An arginine on a β-strand marked the middle of the binding site on the target, an AB hydrolase-1 domain-containing protein, with a hydrophobic, aromatic-rich patch nearby. The binder was a 66-residue minibinder. All structures and binding outcomes described here came from a structure prediction model, and none was measured.

Target sequence: MDTYADDLLQLFEQLDLKNVIMPRQERVLVGAVTPLMVQTEASPKANPLEVFDGFRTAMINDRAQFFLDVPSGPFFGFNRPGAKVSQGLIQSWYQQGMMCGFVDAYECIKVFSETDLTEDLKKIDIPVLVIHGDDDQVVPIQAAAYEAVKLLKNGRLVVVTGGPLALPNIGVDLVNQELSKFIEE

Starting binder: GRYRVRVFPATQLGRSIDDPPDPPNSVSRTIDSDSFQPEVQRLINRKDREFPLLQLAGIVIDIERQ

Backbone model:
Amino acid sequence: MDTYADDLLQLFEQLDLKNVIMPRQERVLVGAVTPLMVQTEASPKANPLEVFDGFRTAMINDRAQFFLDVPSGPFFGFNRPGAKVSQGLIQSWYQQGMMCGFVDAYECIKVFSETDLTEDLKKIDIPVLVIHGDDDQVVPIQAAAYEAVKLLKNGRLVVVTGGPLALPNIGVDLVNQELSKFIEE
Amino acid sequence: GRYRVRVFPATQLGRSIDDPPDPPNSVSRTIDSDSFQPEVQRLINRKDREFPLLQLAGIVIDIERQ
């Protein structure tokens, strides 16, 4: 009776039926730093290290103001002329930031800026949807989504015109629509 | 249909949806397809509260069909 089970297992392995017939897993990247947020020779369109040194300096000089400046400006795109600013979103983000330990928050800057995810992108074997705003002032689309989709084996890109980094907060309906389309395809 | 959904910072990209333990600063839930959109939004909102500077990294949303 073990022969029957072994034959079925060989068939599944040979045909890879699970991946061909019914994909079980899907991944979506939204405003993601992948492959790498800091500028190197390999990532020339990314932010120079000086930008992140500036974040560290601002946090040392006035942590409270730093945690107000980020959501007031580039994170939500509220620094744009004519932007409809939400004080609720700014204050919510500020409160979350001020509840973090200073050292943990300070060290996070290195984590998100210098973690190189190039090889991690190349390894992904499942369908990936990349959603990114083309006016993201924190994670430039040219260094992130455009490069990420070139590295992905099975990547698809959705560009949100005028979109900031915080699409899950500002562009909720669009993100949900694209998620639903992607899982239903 | 039912989905297992996990949300985490993009700095943790290298982890599989099936790999325990869950990535740091991740949240997950099994979601019915009838309520997919509002349940995913609730999951994203929960993740945003836990470590705000990692929000600058963007997010990964992993979806597994049950």
């Amino acid at each position: 009776m073990d022969t029957y089970a072994d034959d079925l297992l060989q068939l599944f392995e040979q045909l890879d039926l699970k991946n061909v017939i019914m994909p079980r897993q899907e991944r979506v990247l939204v405003g993601a730093v992948t492959p790498l947020m800091v500028q190197t020779e390999a990532s020339p369109k990314a932010n120079p290290l000086e930008v992140f040194d500036g974040f560290r300096t601002a946090m040392i000089n006035d942590r409270a103001q730093f945690f107000l400046d980020v959501p007031s400006g580039p994170f939500f795109g509220f620094n744009r002329p004519g932007a409809k600013v939400s004080q609720g979103l700014i204050q919510s983000w500020y409160q979350q930031g001020m509840m973090c330990g200073f050292v943990d928050a300070y060290e996070c800057i290195k984590v998100f800026s210098e973690t190189d995810l190039t090889e991690d992108l190349k390894k992904i074997d499942i369908p990936v949807l990349v959603i990114h705003g083309d006016d993201d002032q924190v994670v430039p689309i040219q260094a992130a989504a455009y490069e990420a989709v070139k590295l992905l084996k099975n990547g698809r890109l959705v560009v949100v015109t005028g979109g900031p980094l915080a699409l899950p907060n500002i562009g909720v309906d669009l993100v949900n629509q694209e998620l639903s389309k992607f899982i239903e395809e | 249909g039912r989905y297992r959904v996990r949300v985490f910072p993009a700095t943790q990209l290298g982890r599989s949806i099936d790999d325990p333990p869950d990535p740091p600063n991740s949240v997950s839930r099994t979601i019915d397809s009838d309520s997919f959109q509002p349940e995913v939004q609730r999951l994203i909102n929960r993740k945003d509260r836990e470590f705000p500077l990692l929000q600058l990294a963007g997010i990964v949303i992993d979806i597994e069909r049950q």

The binder's third strand paired with the target strand carrying that arginine, R27. Its second helix lay in the aromatic patch, its first helix ran past target P168 and I183, and a loop reached target V111 and L121.

## Round 1

Three replacements, F to Y at position 36, R to N at position 49 and I to D at position 59, left predicted affinity about level. Y36 added a hydrogen bond to target E184, and N49 made one to target Q96. D59 kept the backbone pairing with target V30 but lost the side-chain packing, so gains and losses may have cancelled. The starting design remained the running best.

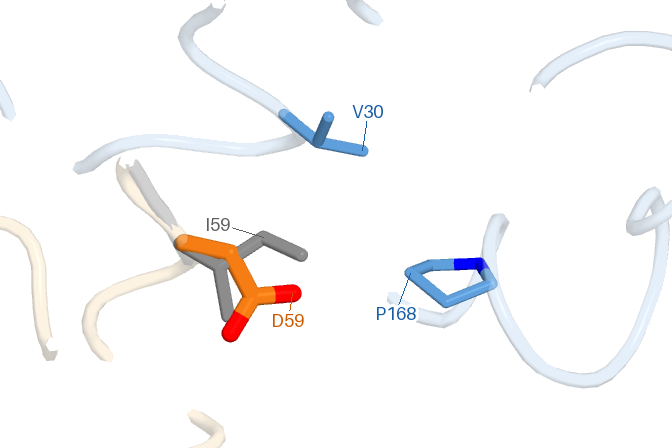
I to D at position 59 with target V30 and P168, showing the old side chain in gray, the new in orange and the target in blue. Only one of the repeated predictions is pictured each time, with dashes for its possible hydrogen bonds; a bond that most other predictions lack is treated as absent in the text.

## Round 2

Predicted affinity held steady with D to H at position 48. The aspartate had only grazed target Q96 and N169, whereas the histidine packed against target P168. Binder L13 meanwhile lost its backbone hydrogen bond to target R27. The replacement was not kept.

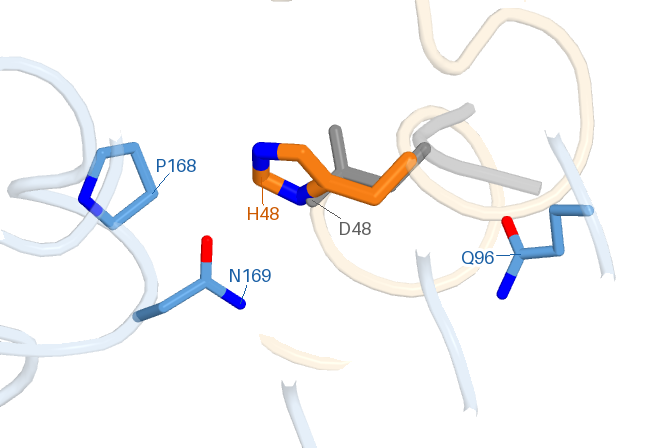
D to H at position 48, with target Q96, P168 and N169.

## Round 3

E to L at position 50 made no real difference to predicted affinity and was dropped. Neither side chain, at this point in the first helix, made lasting contact with the target, although contacts shifted elsewhere along the helix.

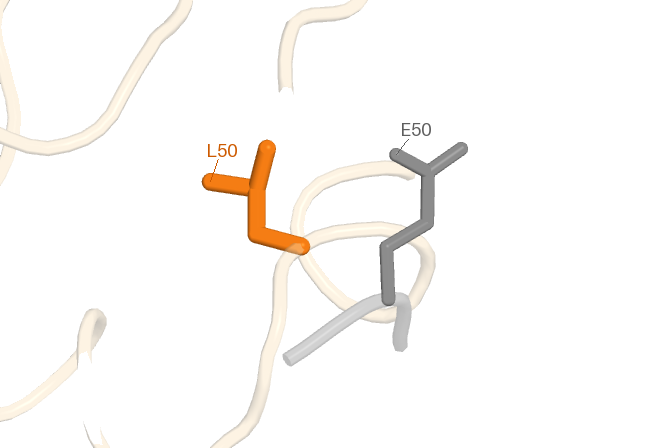
E to L at position 50, with no target residue near enough to show.

## Round 4

With Q to N at position 41, predicted affinity stayed about the same. The shorter amide gave up packing on target V172 and a hydrogen bond to the backbone of target P168, bonding to target N176 instead. The exchange appeared even, and glutamine stayed.

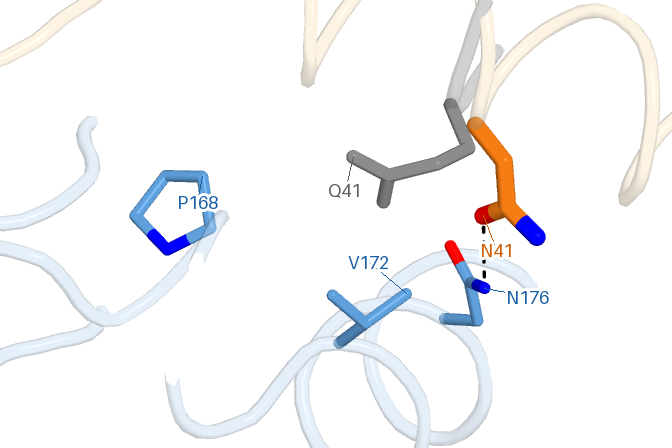
Q to N at position 41, with target P168, V172 and N176.

## Round 5

T to I at position 11, F to W at position 36 and P to N at position 52 together lowered predicted affinity. The larger I11 and W36 additionally reached target T115 and L179, respectively. However, N52 lost the proline's contact with target C100, and binder L53 lost target W93. Loosening of the second helix may have outweighed the gains, but no single replacement could be blamed. All were discarded.

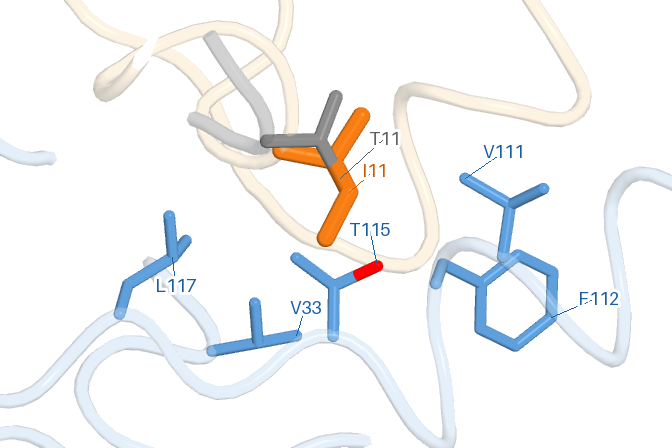
T to I at position 11, with target V33, V111, F112, T115 and L117.

## Round 6

D to Q at position 62, in the third strand, left predicted affinity essentially unchanged. Hydrogen bonds to target Q25 and R27 took the place of the salt bridge to R27, suggesting that a neutral polar group could substitute for the charge. The running best kept its aspartate.

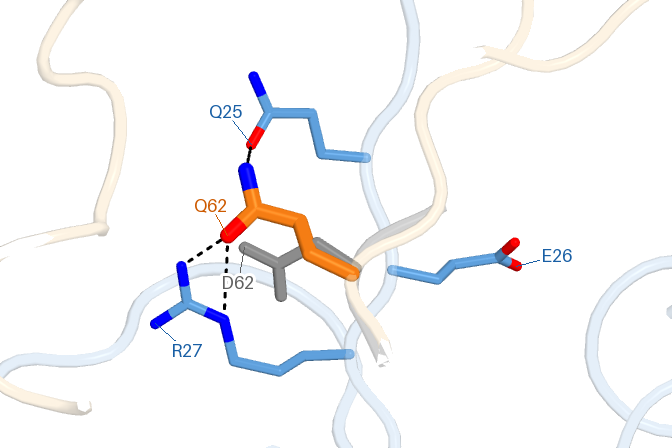
D to Q at position 62, with target Q25, E26 and R27.

## Round 7

Predicted affinity rose with L to M at position 53, in the second helix. Like leucine, methionine packed against target F66, A105 and C108, but it touched target F67 in place of W93. Its longer, unbranched side chain probably fitted this hydrophobic pocket more closely. This design became the running best.

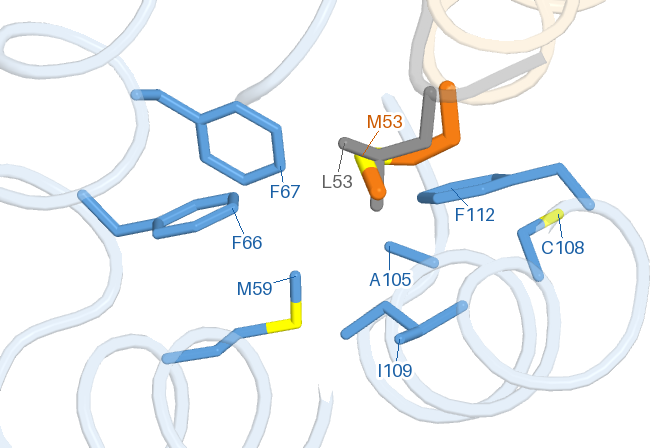
L to M at position 53, with target M59, F66, F67, A105, C108, I109 and F112.

## Round 8

I to M at position 59 brought no appreciable change in predicted affinity. Methionine preserved the contacts with target V30 and reached target P168, while binder Q41 lost its hold on target P168 and V172. One contact seemed to displace others, and the replacement was not retained.

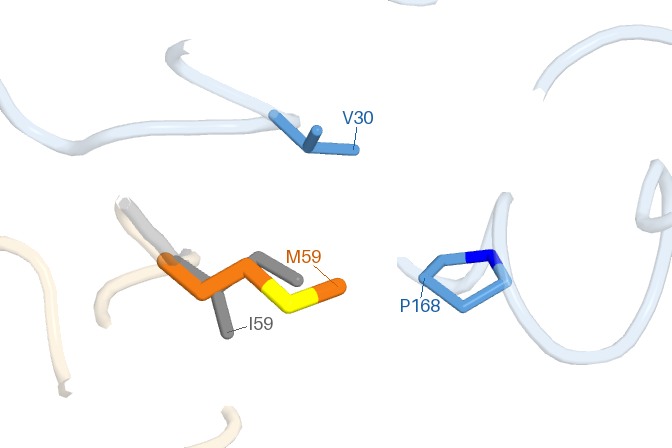
I to M at position 59, with target V30 and P168.

## Round 9

Predicted affinity fell after P to T at position 52, Q to I at position 55 and I to F at position 59. T52 no longer packed on target Q96. I55 still touched target F75 but could not make the glutamine's hydrogen bonds to target W93 and Q96. F59 reached target P168, to which binder Q41 lost its hydrogen bond. The missing polar contacts were a plausible cause, though not an isolated one, and the set was rejected.

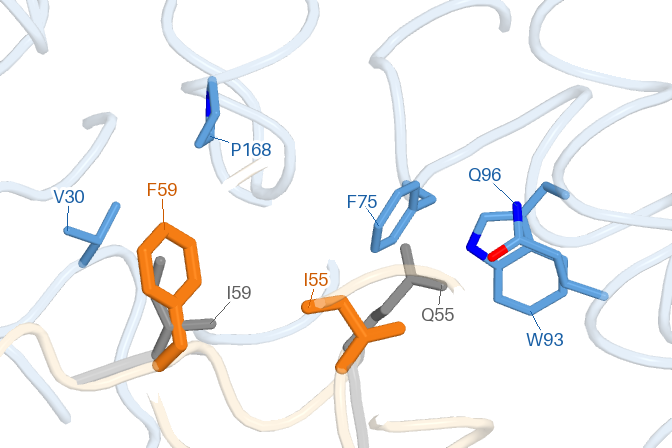
I to F at position 59 and Q to I at position 55, with target V30, F75, W93, Q96 and P168.

## Round 10

R to Q at position 65 had little effect on predicted affinity and was not adopted. Glutamine lost the hydrogen bond to the backbone of target I183 and packed on target R24. The backbone pairing with R24 persisted and perhaps mattered more than the side chain.

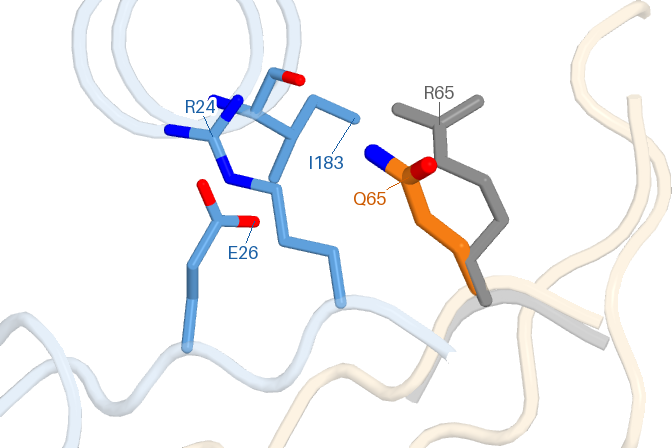
R to Q at position 65, with target R24, E26 and I183.

## Round 11

Combining D to Q at position 48, L to F at position 56 and I to T at position 59 raised predicted affinity. Q48 formed a hydrogen bond to target N169, and T59 kept only the backbone pairing with target V30. Where leucine had touched target F75 and F112, F56 also reached target F55, V70, W93 and V138. Filling this aromatic pocket was the likeliest explanation, although the ring was never tested alone. All three replacements entered the running best.

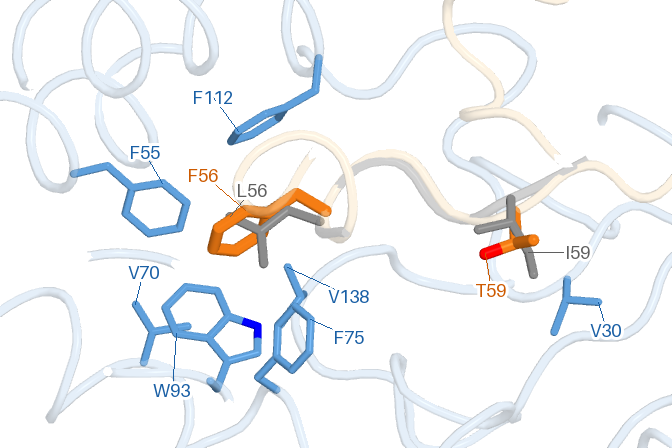
L to F at position 56 and I to T at position 59, with target V30, F55, V70, F75, W93, F112 and V138.

## Round 12

T to Y at position 59 caused a steep fall in predicted affinity. Both residues made only the backbone pairing with target V30, so the contacts did not explain the drop. A rigid ring may have been hard to accommodate here, consistent with the set containing phenylalanine in round 9. Threonine stayed.

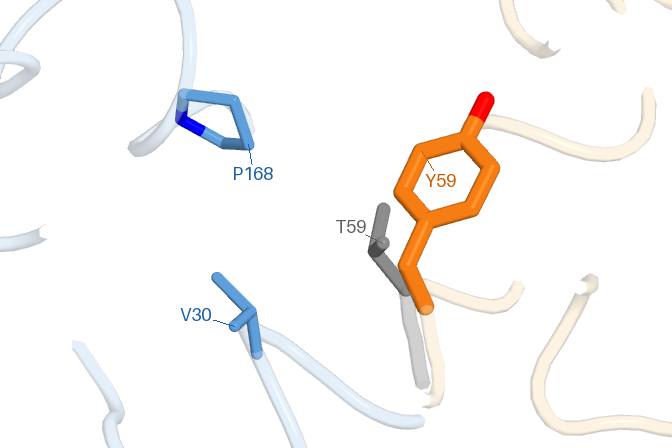
T to Y at position 59, with target V30 and P168.

## Round 13

Predicted affinity fell with A to V at position 57, in the second helix. Valine kept the backbone hydrogen bond and packing with target V33 and added target F112. However, binder T11, M53 and L54 lost contact with target V111, M59 and C108, respectively. The extra bulk may have pushed these neighbours away, and valine was rejected.

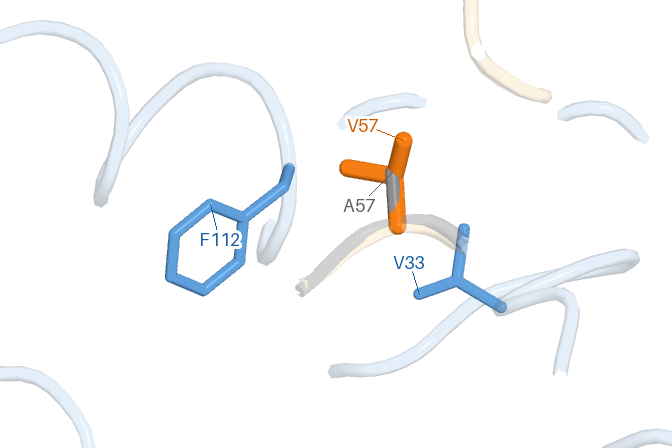
A to V at position 57, with target V33 and F112.

## Round 14

A to G at position 57 also lowered predicted affinity. The backbone hydrogen bond to target V33 survived, but the methyl group's packing was gone, and glycine may have made the helix less stable. Alanine was retained, apparently suited to a small space.

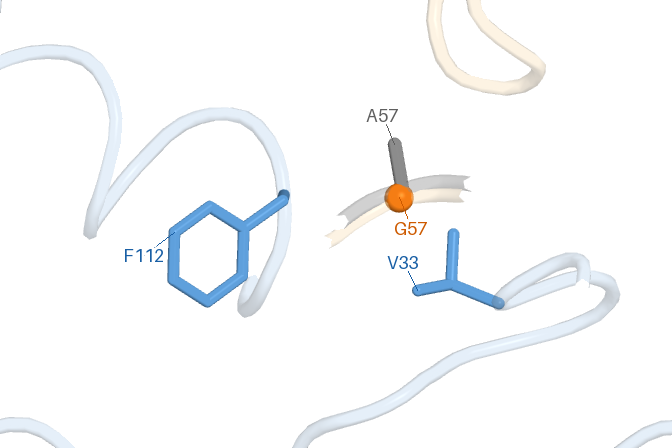
A to G at position 57, with target V33 and F112.

## Round 15

With G to P at position 14, predicted affinity rose. Glycine had merely brushed target D120, whereas the backbone of P14 accepted a hydrogen bond from target R27. Binder L13 traded packing on target R27 for T34 and L117, and binder R15 paired its backbone with target D125. Proline probably stiffened the loop in a shape suited to this surface, and the design became the running best.

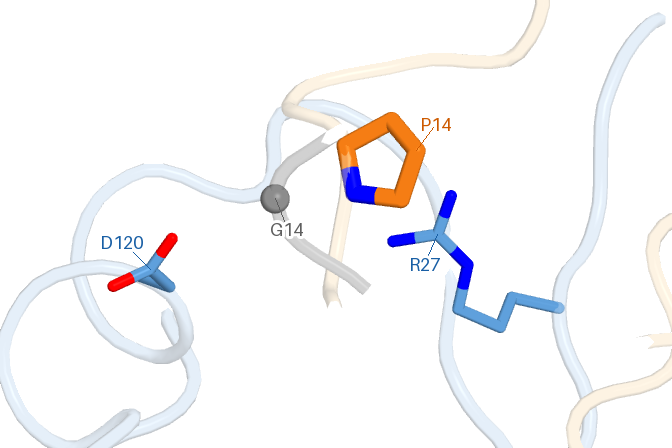
G to P at position 14, with target R27 and D120.

## Round 16

Q to W at position 41, A to W at position 57 and R to L at position 65 sent predicted affinity sharply down. W41 still packed on target V172, and L65 exchanged the hydrogen bond to target I183 for packing on R24. W57 reached target C108, V111 and F112, while binder A10, T11 and Q48 lost contacts. Crowding at position 57 would fit the valine result, but the other replacements may have contributed. None was kept.

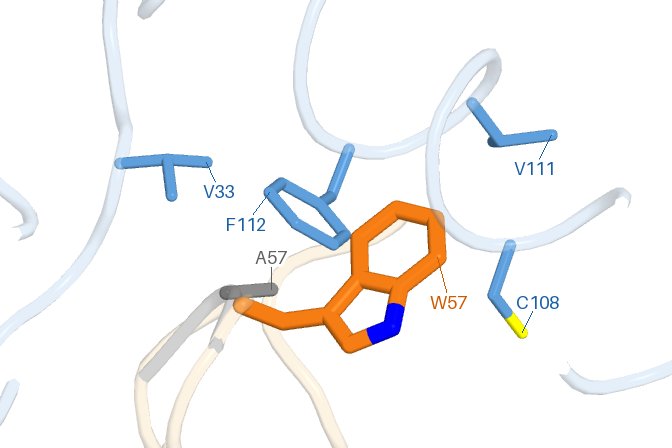
A to W at position 57, with target V33, C108, V111 and F112.

## Round 17

Predicted affinity fell with Q to L at position 37, A to H at position 57 and D to N at position 62. L37 lost the hydrogen bond to target S180, and N62 swapped the salt bridge for hydrogen bonds to target Q25 and R27. H57 packed on target F112 rather than V33, and binder T11 again lost target V111. Bulk at position 57 was a suspected but unconfirmed cause, and the running best stood.

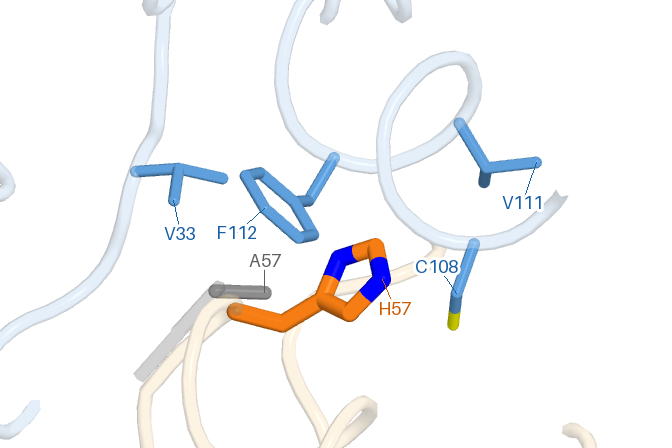
A to H at position 57, with target V33, C108, V111 and F112.

## What the target favored

The overall best design came from round 15 and carried P14, Q48, M53, F56 and T59. Its predicted affinity was far above that of the start, and its interface was modelled with confidence.

Final binder: GRYRVRVFPATQLPRSIDDPPDPPNSVSRTIDSDSFQPEVQRLINRKQREFPMLQFAGTVIDIERQ

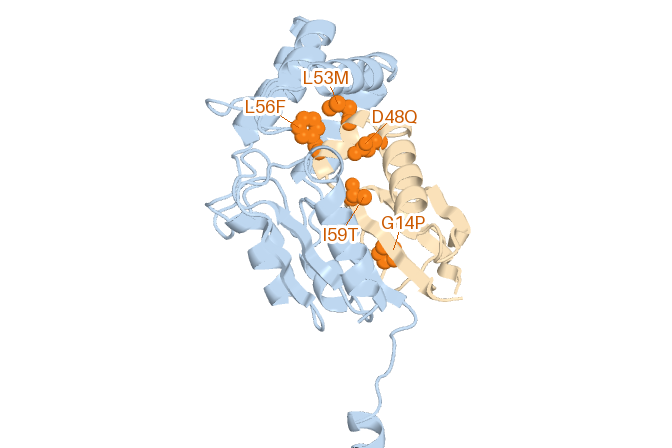
The final complex, with the target in pale blue, the binder in pale orange and side chains that differ from the start as orange spheres.

The predictions favored a hydrophobic anchor on the binder's second helix: flexible methionine at position 53 against target M59, F67, A105 and C108, phenylalanine at 56 among the target's aromatic rings, and alanine at 57 against target V33. In the loop, they favored proline at 14 beside target R27, with L13 packed near target L117 and L121.

Binder positions 59, 61, 63 and 65 paired through their backbones with target V30, V28, E26 and R24. Position 62 accepted an acid or an amide facing target R27. Glutamines at binder positions 37, 48 and 55 supplied hydrogen bonds to target S180, N169 and W93, though their individual value remained uncertain.

The predictions argued against glycine or anything larger than alanine at position 57, and against an aromatic ring, especially tyrosine, at 59. Replacing binder P52 or Q55 also looked unfavorable, although both were changed only alongside other residues.